# Designing a minibinder for a YokE-like PH domain-containing protein

The target is a YokE-like PH domain-containing protein from unclassified Candidatus Saccharibacteria.

Target sequence: MDKGTEKLYDVAIKAHDILFSANTVFPFTLFPNTITIDREKVTIVHRPFFRMAKIVSVRIHDLLNVESDVGPFFGTLHLTSRYFLNNPESINFLWRSETAKAQRLLQGYIIAQHEKVNCSNIPKDELIVLLDDLGRGASD

Starting binder sequence: NNFDDISEEYKAALRAFFREDPEKLLKMLEEKREAVRKMLAEFGGEEIYEILKKIERVIEFVRSLQ

Modelled complex:
């Protein structure tokens, strides 16, 4: 197996290593919008209508800011990247706890990047705990 | 989600919204049901019909709180 193929295979495995996933709550959205965080990116799938999907992926390395608005039951997550500074990507009607968890994980990733921490060799379950811990101290 | 699978957290959220503003909650649910009915008329299909059944079960639960 050549080096280019090994690198592509390694990237594919890490992209499938899902740290967090959540769907928006029916019927506040009729079709579930989904947020997924893996080792390389955060992906939001919007499903505004029957059999329609808009998929937005933001690489962790391009993520600048994450904010949440939380109510008693639900929250909204807002993502800002260097590629859409004026149009932050958002996902509404996640459970409050899921909104908070997603924010902590993404905030943890932002901190890890600023501190130049290499997360690639950390096992998934340990990585989730470490990112969560990092994100608790830096919430907006 | 069918009614039999609705979590206690989900029911608690619906009860809280109902206590705060029952007319607003029912209006929102009825608007969603009408949107699903229009989709069913336009596209048909089992997927949309199942969504209609789900929203009708949520409405039934909320009306039982009246």
């Amino acid at each position: 197996m050549d080096k280019g193929t090994e690198k592509l295979y390694d990237v594919a495995i890490k992209a499938h290593d899902i740290l967090f996933s959540a769907n928006t709550v029916f019927p506040f959205t009729l079709f579930p919008n989904t947020i997924t965080i893996d080792r390389e990116k955060v992906t939001i799938v919007h499903r505004p209508f029957f059999r329609m999907a808009k998929i937005v992926s933001v690489r962790i390395h391009d993520l600048l800011n994450v904010e949440s608005d939380v109510g008693p039951f639900f929250g909204t997550l807002h993502l800002t990247s260097r590629y859409f500074l004026n149009n932050p990507e958002s996902i509404n009607f996640l459970w409050r706890s899921e909104t908070a968890k997603a924010q902590r994980l993404l905030q943890g990733y932002i901190i890890a990047q600023h501190e130049k921490v290499n997360c690639s060799n950390i096992p998934k379950d340990e990585l989730i705990v470490l990112l969560d811990d990092l994100g608790r101290g830096a919430s907006d | 989600n069918n009614f039999d699978d609705i979590s206690e957290e989900y029911k608690a959220a619906l009860r809280a919204f109902f206590r705060e503003d029952p007319e607003k909650l029912l209006k929102m649910l009825e608007e969603k049901r009408e949107a699903v009915r229009k989709m069913l008329a336009e596209f048909g299909g089992e997927e949309i019909y199942e969504i209609l059944k789900k929203i009708e079960r949520v409405i039934e639960f909320v009306r039982s709180l009246q």

Every structure and every effect on binding described here comes from computational prediction, not measurement.

## Ala12Arg/Glu47Tyr

The starting design is the current lead. Its Ala12 grazes target Phe73, and its Glu47 grazes target Phe50. Would this mutant be predicted to bind more weakly or more strongly?

Result: Much more weakly, most likely. Arg12 still only brushes Phe73, while Tyr47 lies against target Phe31 and Phe50. The added contact does not explain the loss, and either substitution could be responsible.

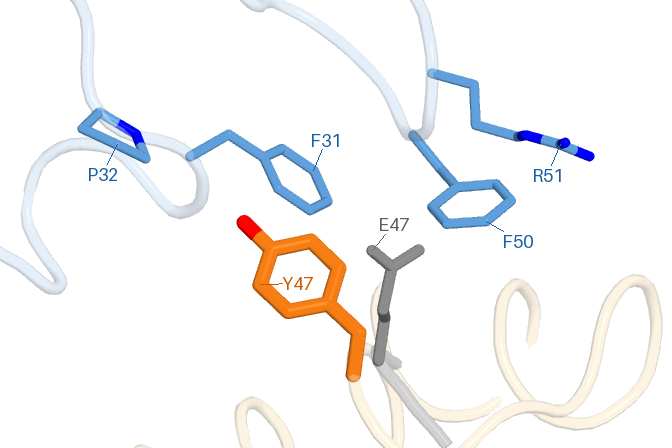
Glu47Tyr beside target Phe31, Pro32, Phe50 and Arg51, with the old side chain gray, the new one orange and target residues blue. The close-ups each come from a single predicted structure, whose polar contacts are dashed; some don't hold up in repeat predictions, and the text doesn't count them.

## Phe43Glu/Ile48Val

Binder Phe43 rests against target Phe49 and Phe50, and binder Ile48 also meets Phe50. True or false: this mutant is predicted to bind less tightly than the current lead.

Result: True, far less tightly. Glu43 forms a salt bridge with target Arg51 but loses Phe49; both new residues still touch Phe50. An exposed charge pair probably cannot repay the lost hydrophobic surface.

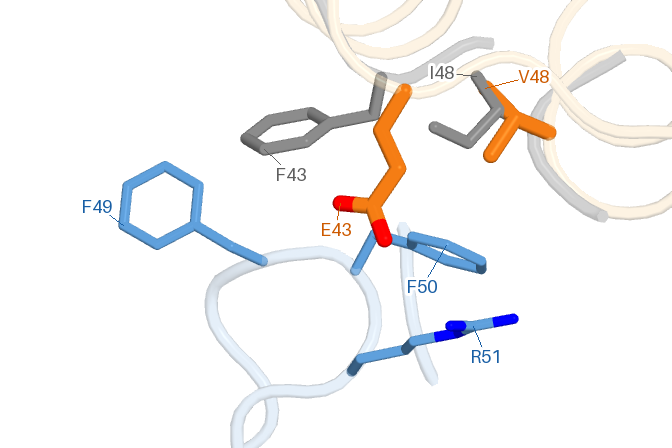
Phe43Glu/Ile48Val with target Phe49, Phe50 and Arg51.

## Phe17Ile

In the binder's first helix, Phe17 contacts target Phe28 and Phe74. Could you check whether isoleucine makes a stronger predicted partner?

Result: Yes, a stronger one, and Phe17Ile is carried forward. Ile17 keeps Phe28 and gives up Phe74. The contacts alone do not explain the gain, though a smaller side chain may let the helix settle more comfortably.

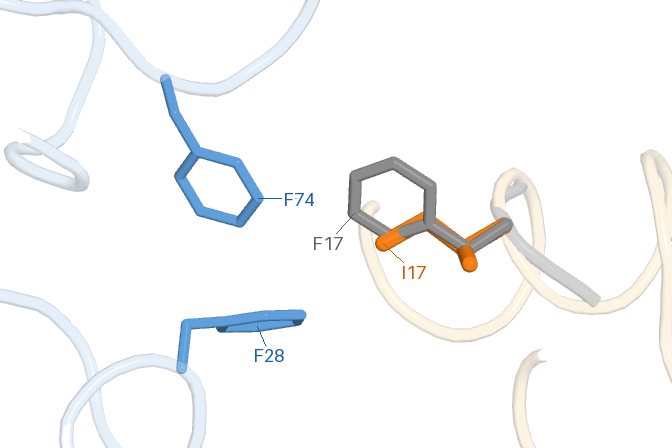
Phe17Ile with target Phe28 and Phe74.

## Leu29Gln

Leu29, in the binder's second helix, lightly touches target Pro27. Should we expect weaker or stronger binding with glutamine?

Result: Much weaker, by prediction, with no reliable placement on the target. Leucine may help hold the binder's helices together or shelter the interface edge, jobs that suit a polar amide poorly.

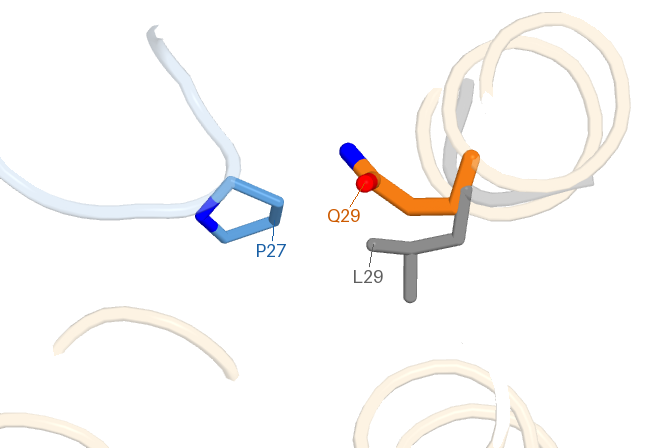
Leu29Gln with target Pro27.

## Lys32Ala/Lys54Arg

Binder Lys32 lies against target Pro27 and Leu30, and binder Lys54 against target Phe26. True or false: this mutant has lower predicted affinity than the current lead.

Result: True, much lower. Arg54 retains Phe26, but Ala32 hardly reaches Leu30 and loses Pro27. Lysine's long hydrocarbon stem may be useful packing material, although neither substitution is tested alone.

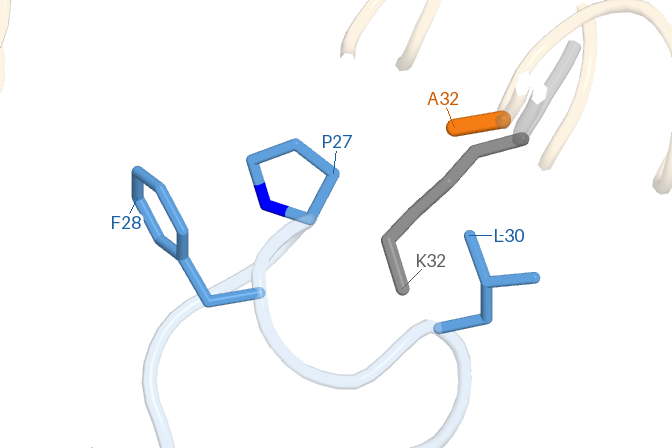
Lys32Ala with target Pro27, Phe28 and Leu30.

## Ala12Arg/Val36Leu

Binder Ala12 skims target Phe73, while binder Val36 contacts target Leu30. Does this pair give the target a stronger predicted partner?

Result: Yes, and both substitutions join the current lead. The contacts stay the same, but leucine is longer and favors helices more than valine does, so it may fit Leu30 better. Credit cannot be divided, though Arg12's presence here casts suspicion on Tyr47 in the first mutant.

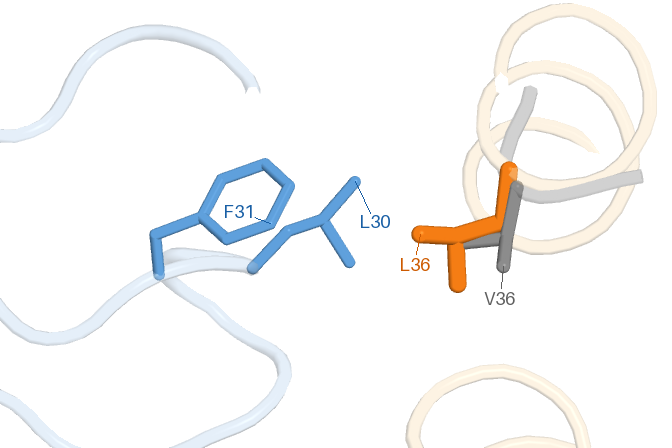
Val36Leu with target Leu30 and Phe31.

## Ile55Tyr

Ile55, in the binder's third helix, sits against target Phe26 and Pro27. Would tyrosine weaken or strengthen predicted binding?

Result: Weaken it, most likely. Tyr55 adds target Leu30 and hydrogen bonds to the backbone of target Pro27 and Thr29, while binder Phe3 and Val58 gain Phe26. However, binder Ala13, Lys32 and Ile51 lose target Trp95, Pro27 and Phe26, respectively. The bulky ring seems to shift the whole fit.

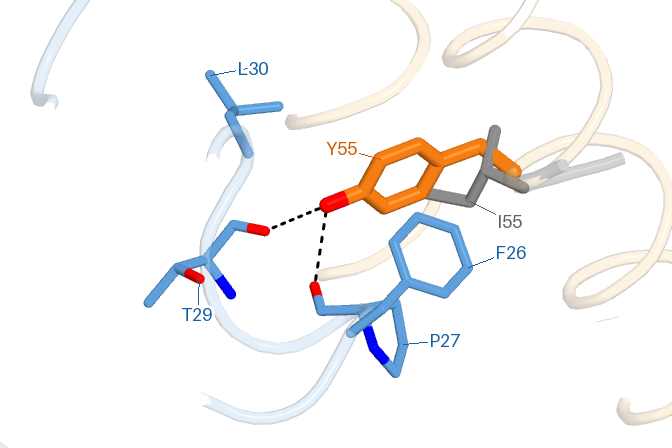
Ile55Tyr with target Phe26, Pro27, Thr29 and Leu30.

## Leu14Glu/Ile51Asp

Binder Leu14 brushes target Phe28, and binder Ile51 nestles against target Phe26 and Phe31. True or false: the mutant is expected to bind less tightly than the current lead.

Result: True, far less tightly, and no dependable complex emerges. Burying negative charge among aromatic rings is probably costly, though the two substitutions' shares are unknown.

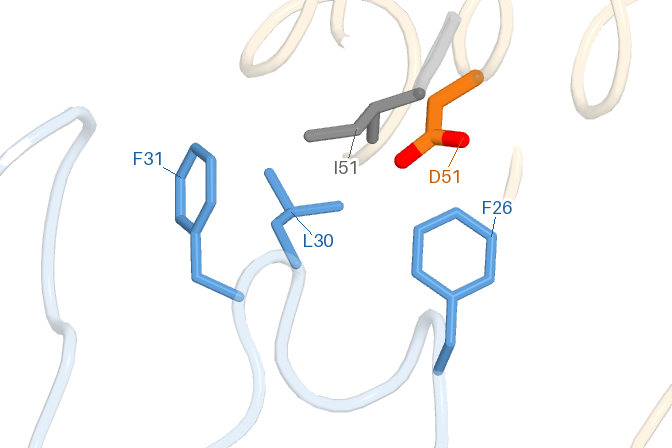
Ile51Asp, laid onto the earlier design's pose, with target Phe26, Leu30 and Phe31.

## Ala13Val/Leu14Gln

Binder Ala13 fits against target Phe73 and Trp95, and neighboring Leu14 just reaches target Phe28. Can you tell whether this mutant is a stronger predicted partner?

Result: It is a much weaker one, with an uncertain position on the target. Branched valine may crowd the rings, or position 14 may need a hydrophobic residue, which would also fit the previous mutant.

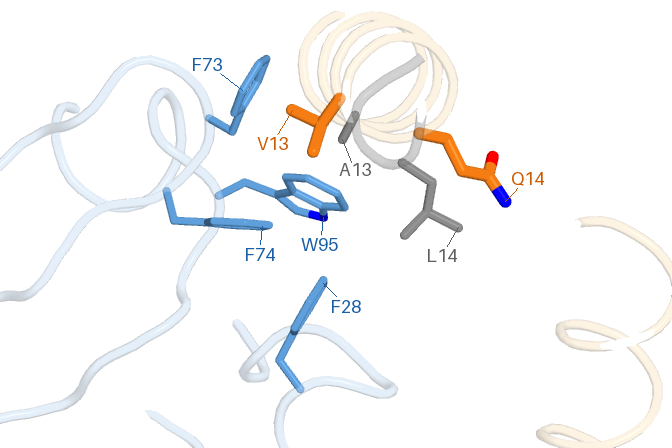
Ala13Val/Leu14Gln with target Phe28, Phe73, Phe74 and Trp95.

## Leu26Phe

Leu26, in the binder's second helix, makes no consistent contact with the target. Would phenylalanine make predicted binding weaker or stronger?

Result: Probably neither; the two are roughly equal, and leucine stays. The new ring makes no lasting target contact either, which likely explains the indifference.

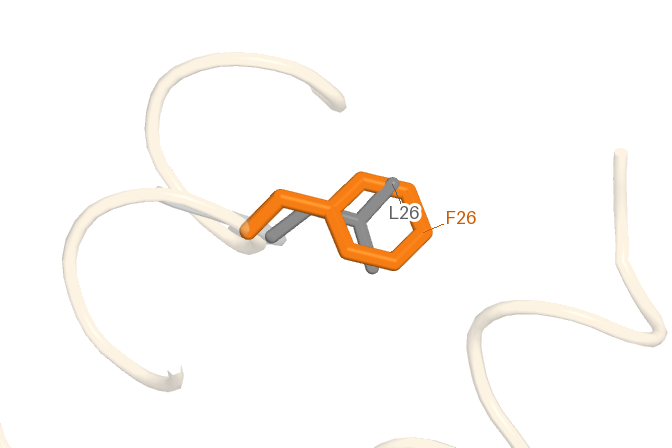
Leu26Phe, with no target residue close enough to be drawn.

## Phe43Ile/Ile48Phe

Binder Phe43 touches target Phe49 and Phe50, and binder Ile48 shares Phe50. True or false: exchanging their side chains loosens predicted binding.

Result: True, and by a lot. Phe48 reaches target Phe31 as well as Phe50, but Ile43 loses Phe49 and only skims Phe50. The composition is unchanged, so where the ring sits appears to matter.

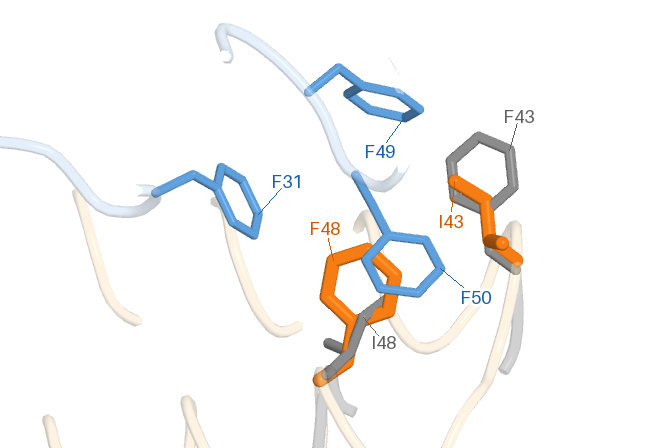
Phe43Ile/Ile48Phe with target Phe31, Phe49 and Phe50.

## Arg12Phe

Binder Arg12 makes glancing contact with target Phe73. Does phenylalanine offer the target a stronger predicted partner?

Result: No, a weaker one. Phe12 does settle against Phe73, but binder Glu9 loses target Trp95. The new ring pairing may draw the first helix away from a more useful contact.

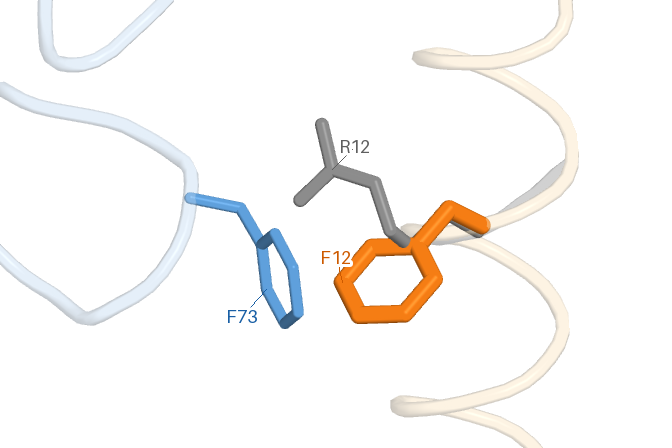
Arg12Phe with target Phe73.

## Glu9Ile/Lys32Leu

Binder Glu9 leans on target Trp95, while binder Lys32 runs along target Pro27, Phe28 and Leu30. Is this mutant expected to bind more weakly or more strongly than the current lead?

Result: Much more weakly, with no trustworthy bound arrangement. These sites may favor flexible side chains that lay their stems on the target and keep their polar tips in water. Either substitution could cause the loss.

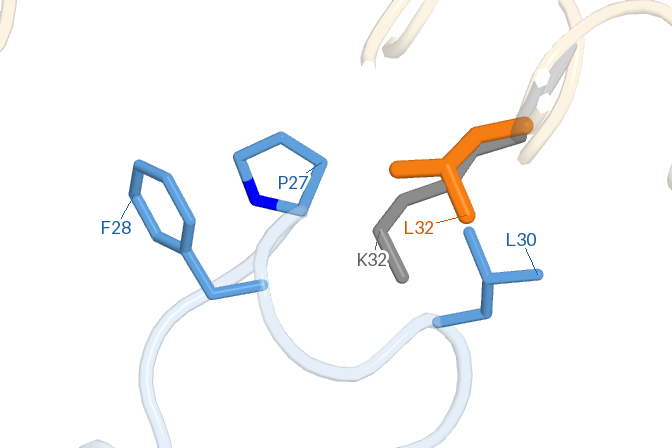
Lys32Leu with target Pro27, Phe28 and Leu30.

## Tyr10Leu/Ala35Ile

Binder Tyr10 contacts target Val25, Phe26 and Trp95 and hydrogen bonds to the Phe26 backbone. Binder Ala35 has no regular target contact. True or false: this mutant is predicted to bind less tightly.

Result: False; it is predicted to bind more tightly, and both substitutions are kept. Leu10 gives up Val25, Phe26 and the hydrogen bond, keeps Trp95 and gains target Pro27. Ile35 joins the residues around target Leu30. A closer hydrophobic fit at either site could account for the gain.

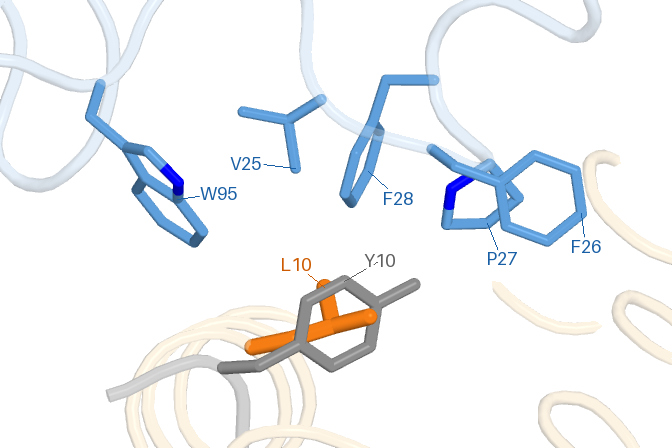
Tyr10Leu with target Val25, Phe26, Pro27, Phe28 and Trp95.

## Glu9Gln

Binder Glu9 rests against target Trp95. Could you check whether glutamine makes a stronger predicted partner?

Result: No, an equivalent one, so glutamate stays. Gln9 keeps the contact and adds a hydrogen bond to Trp95. Their similar shape may matter more than charge or that extra bond.

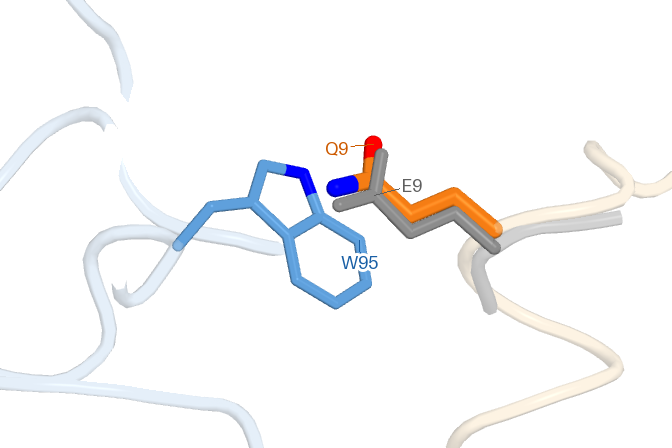
Glu9Gln with target Trp95.

## Leu10Arg/Phe43Leu

Binder Leu10 touches target Pro27 and Trp95, and binder Phe43 touches target Phe50. Would predicted binding be weaker or stronger than the current lead's?

Result: Much weaker, most likely, and the mutant cannot be placed with confidence. Arginine brings charge to a hydrophobic site, and leucine removes an aromatic ring; either or both could be costly.

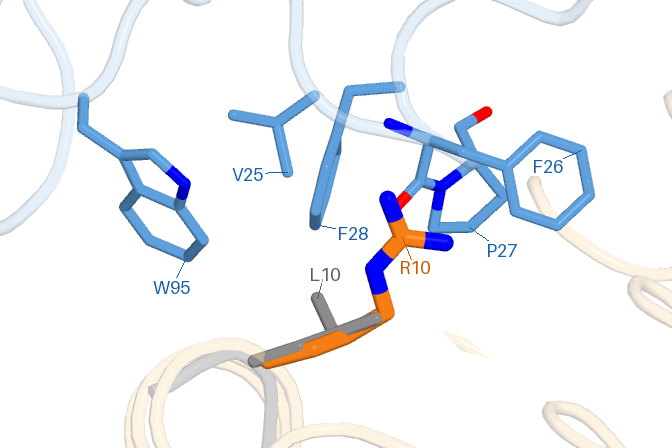
Leu10Arg, laid onto the earlier design's pose, with target Val25, Phe26, Pro27, Phe28 and Trp95.

## The final design

The best design carries Tyr10Leu/Ala12Arg/Phe17Ile/Ala35Ile/Val36Leu. It is predicted to bind far better than the starting design, with a confidently modelled interface.

Final sequence: NNFDDISEELKRALRAIFREDPEKLLKMLEEKREILRKMLAEFGGEEIYEILKKIERVIEFVRSLQ

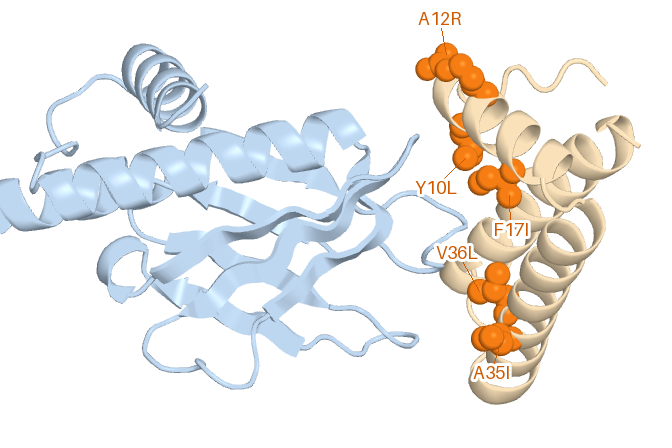
The final complex, with the target pale blue, the binder pale orange and side chains that differ from the start as orange spheres.

## What this target wants

The predictions favor close hydrophobic packing against a mostly aromatic, loop-rich surface. In the binder's first helix, that means Leu10 against target Pro27 and Trp95, small alanines at 13 and 16 beside target Phe73, and Ile17 against target Phe28. Binder position 9 accepts glutamate or glutamine beside Trp95.

In the second helix, they favor leucine at 29 by target Pro27, and Lys32, Ile35 and Leu36 around target Leu30. Binder Met28 and Met39, never varied, cover target Phe28, Phe31 and Phe49. Binder Phe43 and Ile48 meet target Phe50, while the third helix's Ile51 and Ile55 cover target Phe26, Pro27 and Phe31. Many of these preferences rest on paired substitutions and remain tentative.

The predictions argue against polar or charged replacements at binder positions 10, 14, 29, 43 and 51, and against aromatic bulk at 12, 55 and probably 47. They do not favor trading the existing fit for an extra hydrogen bond or salt bridge.